Designing a minibinder against a SnoaL-like protein

A proline in a loop is the landmark of this site on a SnoaL-like protein from Panacagrimonas. Around it lie aromatic and other nonpolar side chains, bordered by acidic ones. The binder is a helical protein of 79 residues.

Target sequence: MKDLVALSNRIVAAYNAKDFDTLKSLVHPDLDFSHVNRGFSYSKRDDLIAVLQMFAGELMPDRQMGKLERSVVDGDVIVRVASWGGTARADIPGFGSAGDRIGITICSILRFDDAGLLVEWKDFG

Starting binder: QERPMDETEVRGFLHYLGMIAFDYGVRLSEEERRELAAELEEVRPGASLKEMIAFAKSPEGKAIARRFLRRVRERKAAQ

Backbone model:
Amino acid sequence: MKDLVALSNRIVAAYNAKDFDTLKSLVHPDLDFSHVNRGFSYSKRDDLIAVLQMFAGELMPDRQMGKLERSVVDGDVIVRVASWGGTARADIPGFGSAGDRIGITICSILRFDDAGLLVEWKDFG
Amino acid sequence: QERPMDETEVRGFLHYLGMIAFDYGVRLSEEERRELAAELEEVRPGASLKEMIAFAKSPEGKAIARRFLRRVRERKAAQ
Repeated sequence: MKDLVALSNRIVAAYNAKDFDTLKSLVHPDLDFSHVNRGFSYSKRDDLIAVLQMFAGELMPDRQMGKLERSVVDGDVIVRVASWGGTARADIPGFGSAGDRIGITICSILRFDDAGLLVEWKDFG
Repeated sequence: QERPMDETEVRGFLHYLGMIAFDYGVRLSEEERRELAAELEEVRPGASLKEMIAFAKSPEGKAIARRFLRRVRERKAAQ
């Protein structure tokens, strides 16, 4: 059986390490991603990976998803509440200006398939 | 050392343009984001991802984006 806390922690660890090869291996190619209140979504893993590469490379190289404050598991879904932030290297529309220290709390809904791959990722923050 | 954007970097830049648009109050389709990127690239052909992000926030890049976003908003309102 899947341990969704452990699976989600592997996602976060790869995300924080900028280990995009590992991250790709943990995510289904047809991932349904959205950042609900910030108005973007992707229906392919590789589009999300490209976005994460740009963000970590050009916008916020020290970005981290931080302390897991709370989680709830139901079936194949885990809801996570955790901090997120870093220092803006460039202006980041909707987050702040170059030089700003940015810190927010994100609620993430993650769903995994029977093989343990991430198939849905919805962020609220 | 800086090189033109590869395909992955273009996808990242299209996302950045979507963030600019959303902050302006406009949701751009992927095609609309590609159109805006093309207008910016016409002024800075061959620019790297870093250079294009910096250009998009420059006074000239902002003016291009603002005109584009106004056209998109008007186009959608006419539908």

The binder's first helix runs past target A50, F40 and the proline, P93, while its third helix lies against target M54, E58 and D91. Each mutant is made from, and compared with, the best design so far, called the template. All structures and binding effects here are computed rather than measured, and may be mistaken.

1. What do R11K, I20M, F22Y and D23N do? Binder R11 pairs with target D47, I20 and D23 rest on target P93, and F22 lies on target R38 and G39. The mutant ranks far lower. Most contacts survive, but M20 only grazes P93, and binder Y16 loses its hydrogen bond to the target D91 backbone. A looser hold on that loop may contribute.

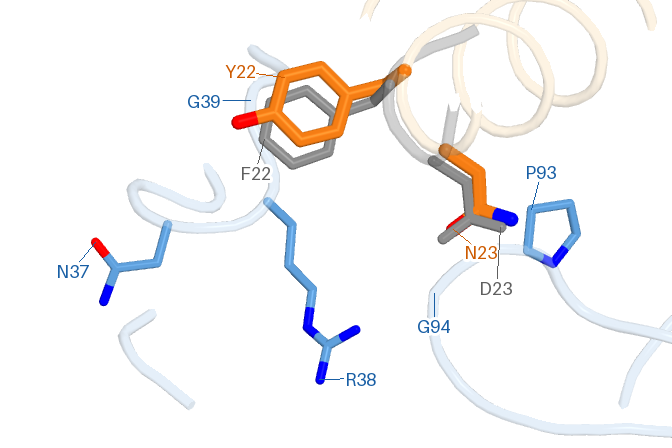
F22Y and D23N near target R38, G39 and P93, with old side chains gray, new ones orange and target residues blue. The close-ups each come from a single predicted structure, whose polar contacts are dashed; the text follows the consensus of the predictions, so the two can differ.

2. How does the binder fare with R11V, H15W, L49M and I53R? Besides R11's salt bridge, these alter H15, which sits among target F40, V51 and M54 and hydrogen-bonds to Y42, and L49 and I53, which cover target M54 and E58. Predicted affinity decreases. W15 reaches target F55 and F95, and R53 pairs with E58, but the Y42 bond and D47 salt bridge vanish. Thinner third-helix packing on M54 may also offset the gains.

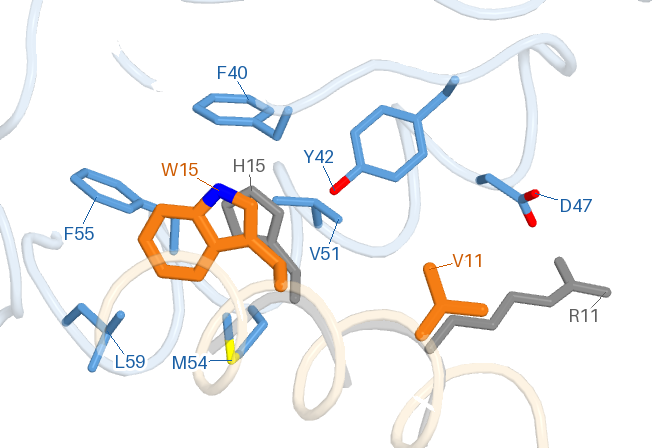
H15W and R11V beside target F40, Y42, D47 and M54.

3. Binder M19 touches target P93 and F95, and I20 touches P93. What follows from M19Y and I20L? This mutant ranks lower. L20 keeps its contact, while Y19 leaves F95 and takes over binder H15's contacts with target F40 and Y42. The rigid ring may suit this space less well than flexible methionine.

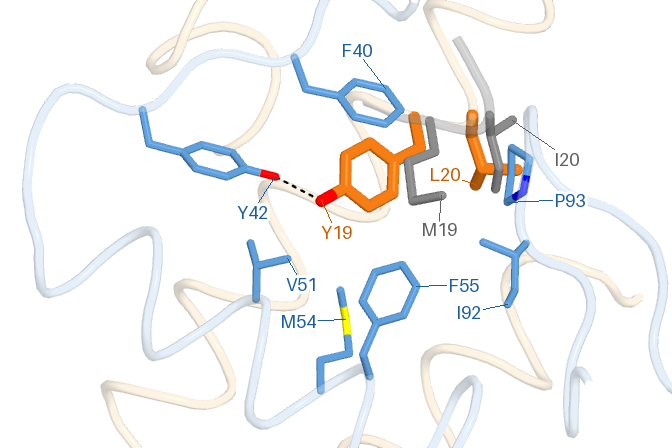
M19Y and I20L among target F40, Y42 and P93.

4. Binder G12 lies just within reach of target A50 and M54, and I20 rests on P93. What about G12N with I20P? Predicted affinity falls steeply, and no reliable pose emerges. Proline probably disrupts the first helix, and asparagine may crowd the target.

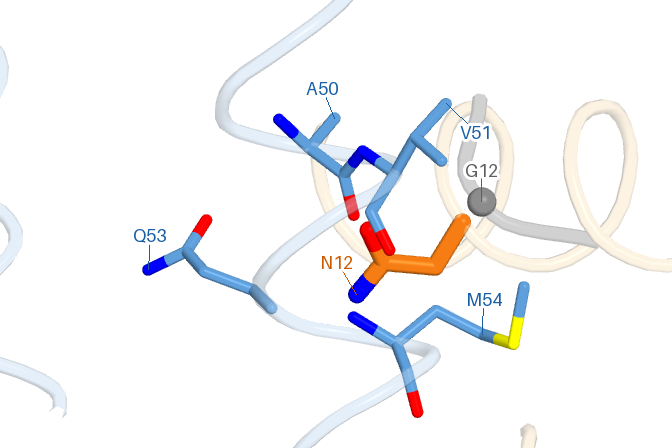
G12N near target A50 and M54, with the designs superimposed.

5. Where do I20R, R27Q, K50L and K57L leave the design? The original residues touch target P93, G39, E58 and D91, respectively. It ranks far below the template. R20 and L57 retain contact, but Q27 has no steady partner and L50 hardly reaches E58. Removing positive charges beside two target acids is a plausible cost.

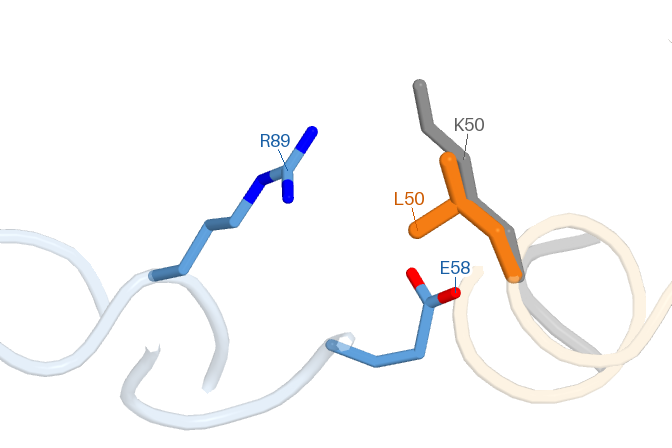
K50L beside target E58 and R89.

6. What is the effect of R11H, G12V, H15T and L49E? Binder R11 pairs with target D47, while G12, H15 and L49 surround target M54. A large drop in predicted affinity follows, with no dependable pose. Threonine is probably too short to replace histidine, and E49 could repel target E58.

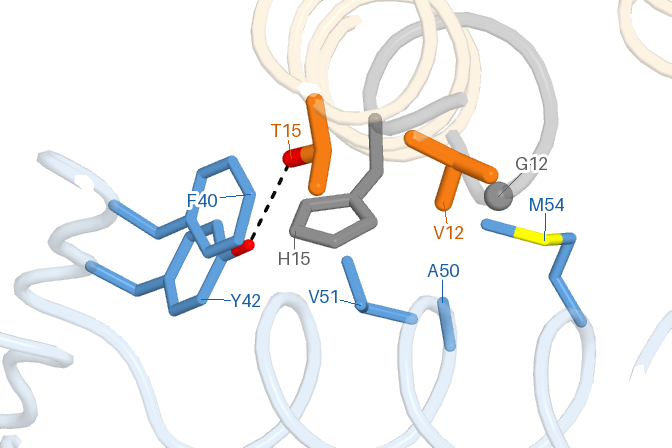
H15T and G12V near target F40, Y42, A50 and M54.

7. Binder Y16 contacts target L59, P93 and the D91 backbone, F22 contacts R38 and G39, and L49 and I53 cover M54 and E58. How do Y16F, F22L, L49Y and I53L compare? They rank far lower together, and the binder cannot be placed with confidence. Phenylalanine lacks the hydroxyl that can bond to D91, though any of the mutations could matter.

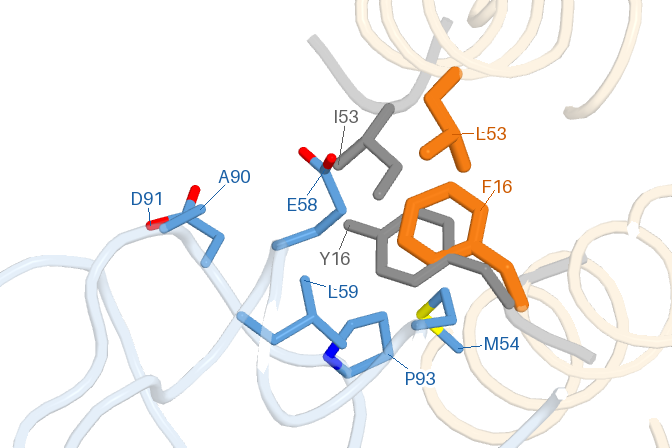
Y16F and I53L near target M54, L59, D91 and P93.

8. What happens with T8D and H15L, where binder T8 touches target A50 and H15 bonds to target Y42? Predicted affinity decreases sharply, leaving no trustworthy pose. Leucine gives up histidine's ring and hydrogen bonding, and D8 may bring an unwelcome charge near target D47.

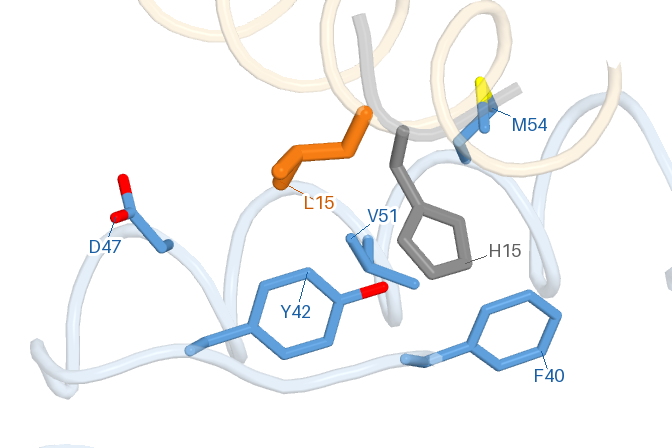
H15L among target F40, Y42, V51 and M54.

9. Binder G12 skims target A50 and M54, and F22 lies on R38 and G39. What comes of G12K and F22I? The pair ranks much lower, and its placement is uncertain. Every side chain tried at position 12 has accompanied such a result, suggesting little room there, although none was tested alone.

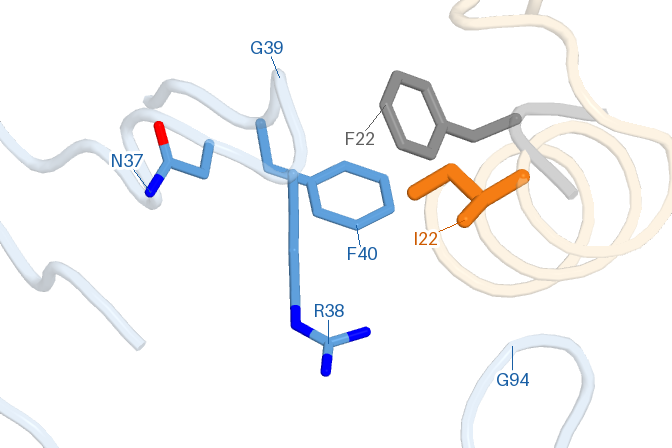
F22I beside target N37, R38 and G39.

10. Binder D23 touches target P93, and K57 touches target D91. What do D23E and K57R change? Predicted affinity increases, and this mutant becomes the template. E23 hydrogen-bonds to the target G94 backbone and R57 forms a salt bridge with D91, so longer reach probably helps secure the loop. Binder H15 trades target F40, Y42 and M54 for a bond to D47, showing that this shift can be tolerated.

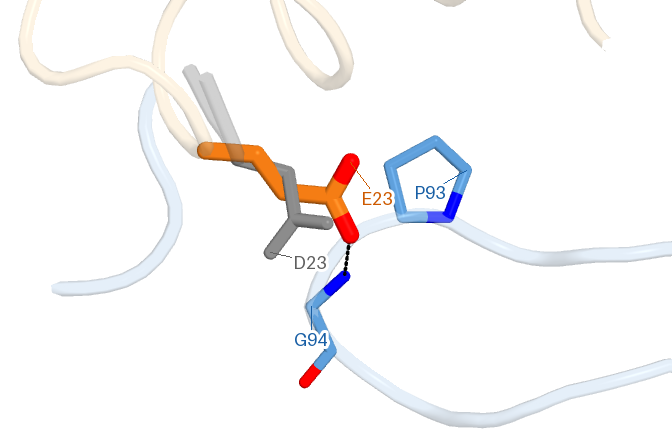
D23E beside target P93 and G94.

11. How does the template respond to T8I, R11N, Y16L and I20P? Binder T8 and R11 touch target A50, R11 also pairs with D47, and Y16 and I20 flank target P93. The mutant ranks far lower and yields no credible pose. A helix-breaking proline and the loss of tyrosine's loop contacts are both likely causes.

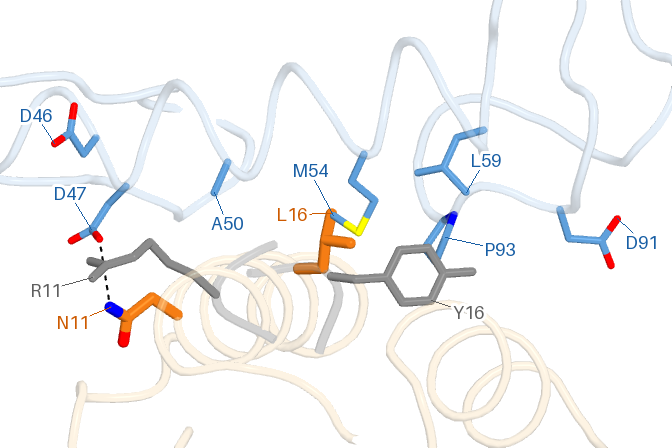
Y16L and R11N near target D47, L59, D91 and P93.

12. What results from F22A, E23H, K50I and R57S? Binder F22 covers target N37 through G39, E23 bonds to G94, K50 touches E58, and R57 pairs with D91. Predicted affinity goes down. A22 makes only faint contact, and the G94 bond and D91 salt bridge disappear, which probably loosens both ends of the site.

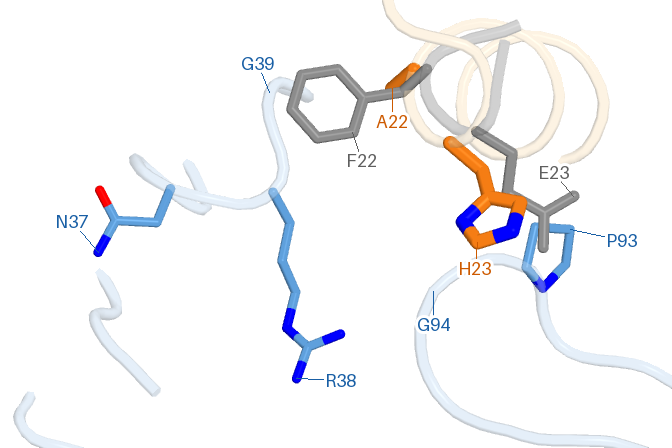
F22A and E23H near target R38, G39, P93 and G94.

13. Binder R11 pairs with target D47, Y16 and M19 flank target P93, and K50 meets target E58. Where does a mutant with R11Y, Y16Q, M19A and K50M rank? It falls far below the template, with no convincing pose. Q16 and A19 remove much of the nonpolar surface facing the proline, a likely reason.

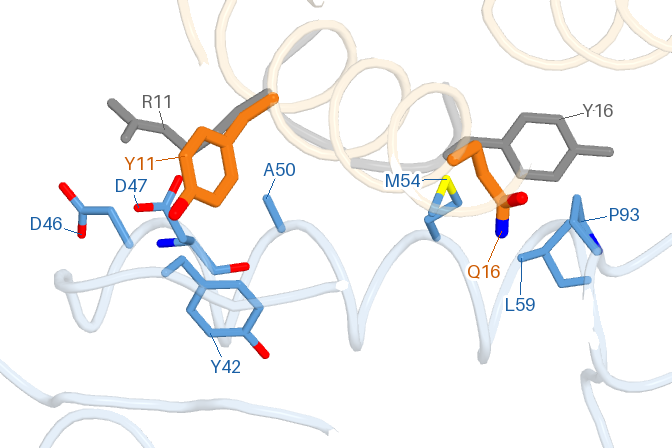
R11Y and Y16Q near target D47, L59 and P93, with the designs superimposed.

14. What do T8S, R11M, F22N and K50R bring? Binder T8 touches target A50, R11 pairs with D47, F22 covers N37 through G39, and K50 rests on E58. The mutant ranks higher and becomes the template. S8 makes only light contact, M11 packs against D47 and A50, N22 hydrogen-bonds to the R38 backbone, and R50 forms a salt bridge with E58. Binder H15 returns to target F40, Y42 and M54. These gains may outweigh the lost D47 salt bridge and G94 bond, though no single mutation can be credited.

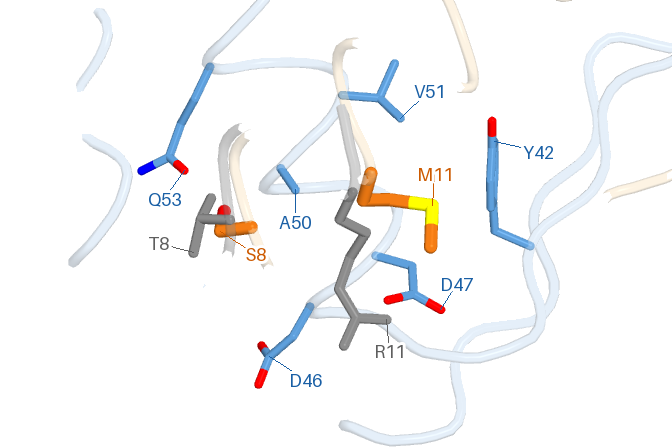
R11M and T8S near target D47, A50 and Q53.

15. Binder E23 rests on target P93, and R57 pairs with target D91. What is the effect of E23M and R57K? Predicted affinity decreases. M23 still touches P93, but K57 scarcely reaches D91. Binder Y16 also loses its bond to D91, and binder I53 leaves target L59. Arginine's reach may therefore help steady its neighbours.

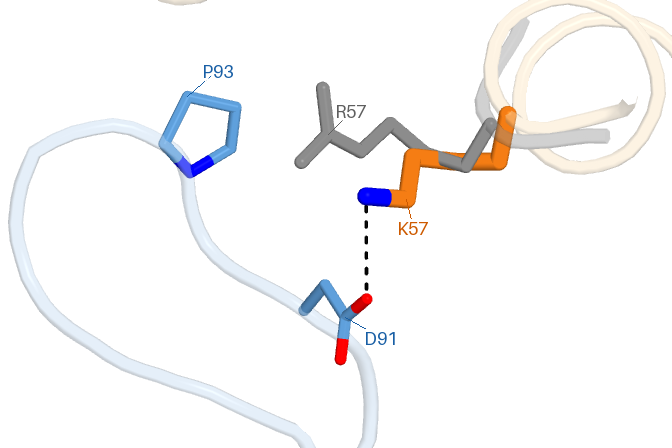
R57K beside target D91 and P93.

16. How do Y16F, M19H, N22A and R50V fare? Binder Y16 bonds to target D91, M19 nestles among F40, I92, P93 and F95, N22 bonds to R38, and R50 pairs with E58. The mutant ranks far lower. It adopts a different pose, with F16 on target D74, H19 bonded to E120 and V50 on V72. Losing several anchors together probably leaves too little to specify the original site.

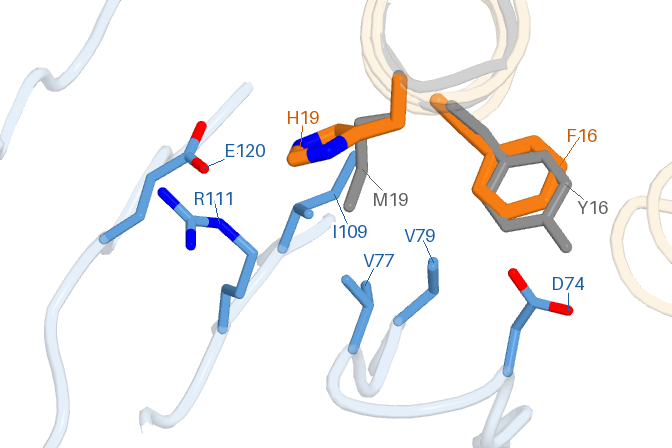
M19H and Y16F near target D74 and E120, with the designs superimposed.

The best design is mutant 14, which carries T8S, R11M, F22N, D23E, K50R and K57R. It ranks far higher than the start, and its interface is predicted with confidence.

Final binder: QERPMDESEVMGFLHYLGMIANEYGVRLSEEERRELAAELEEVRPGASLREMIAFARSPEGKAIARRFLRRVRERKAAQ

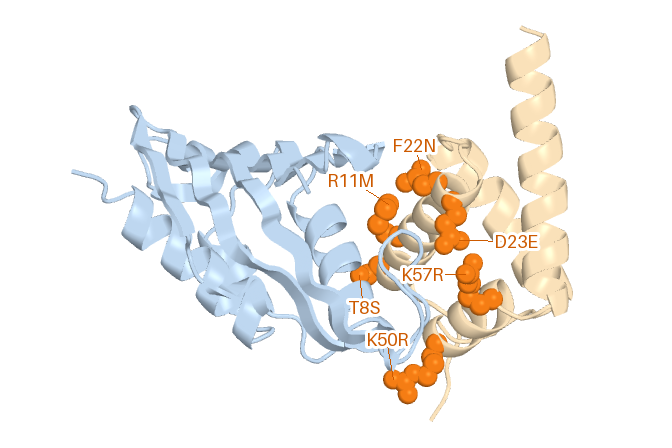
The final complex, with the target pale blue, the binder pale orange and side chains that differ from the start as orange spheres.

The predictions favor a largely nonpolar core with well-placed hydrogen bonds, although mutations always came in groups, so individual preferences are inferred. Binder H15 fits among target F40, V51 and M54 and bonds to Y42. Binder Y16, M19 and I20 surround target P93, with the tyrosine also bonding to the D91 backbone, while binder L49 and I53 cover target M54.

At the rim, the predictions favor arginines at binder positions 50 and 57, facing target E58 and D91, asparagine at 22 for the target R38 backbone, and glutamate at 23 beside the loop. Binder position 11 accepts methionine without a salt bridge. They argue against adding a side chain at binder position 12, putting proline in the first helix, replacing H15, Y16 or M19, and removing the positive charges that face E58 and D91.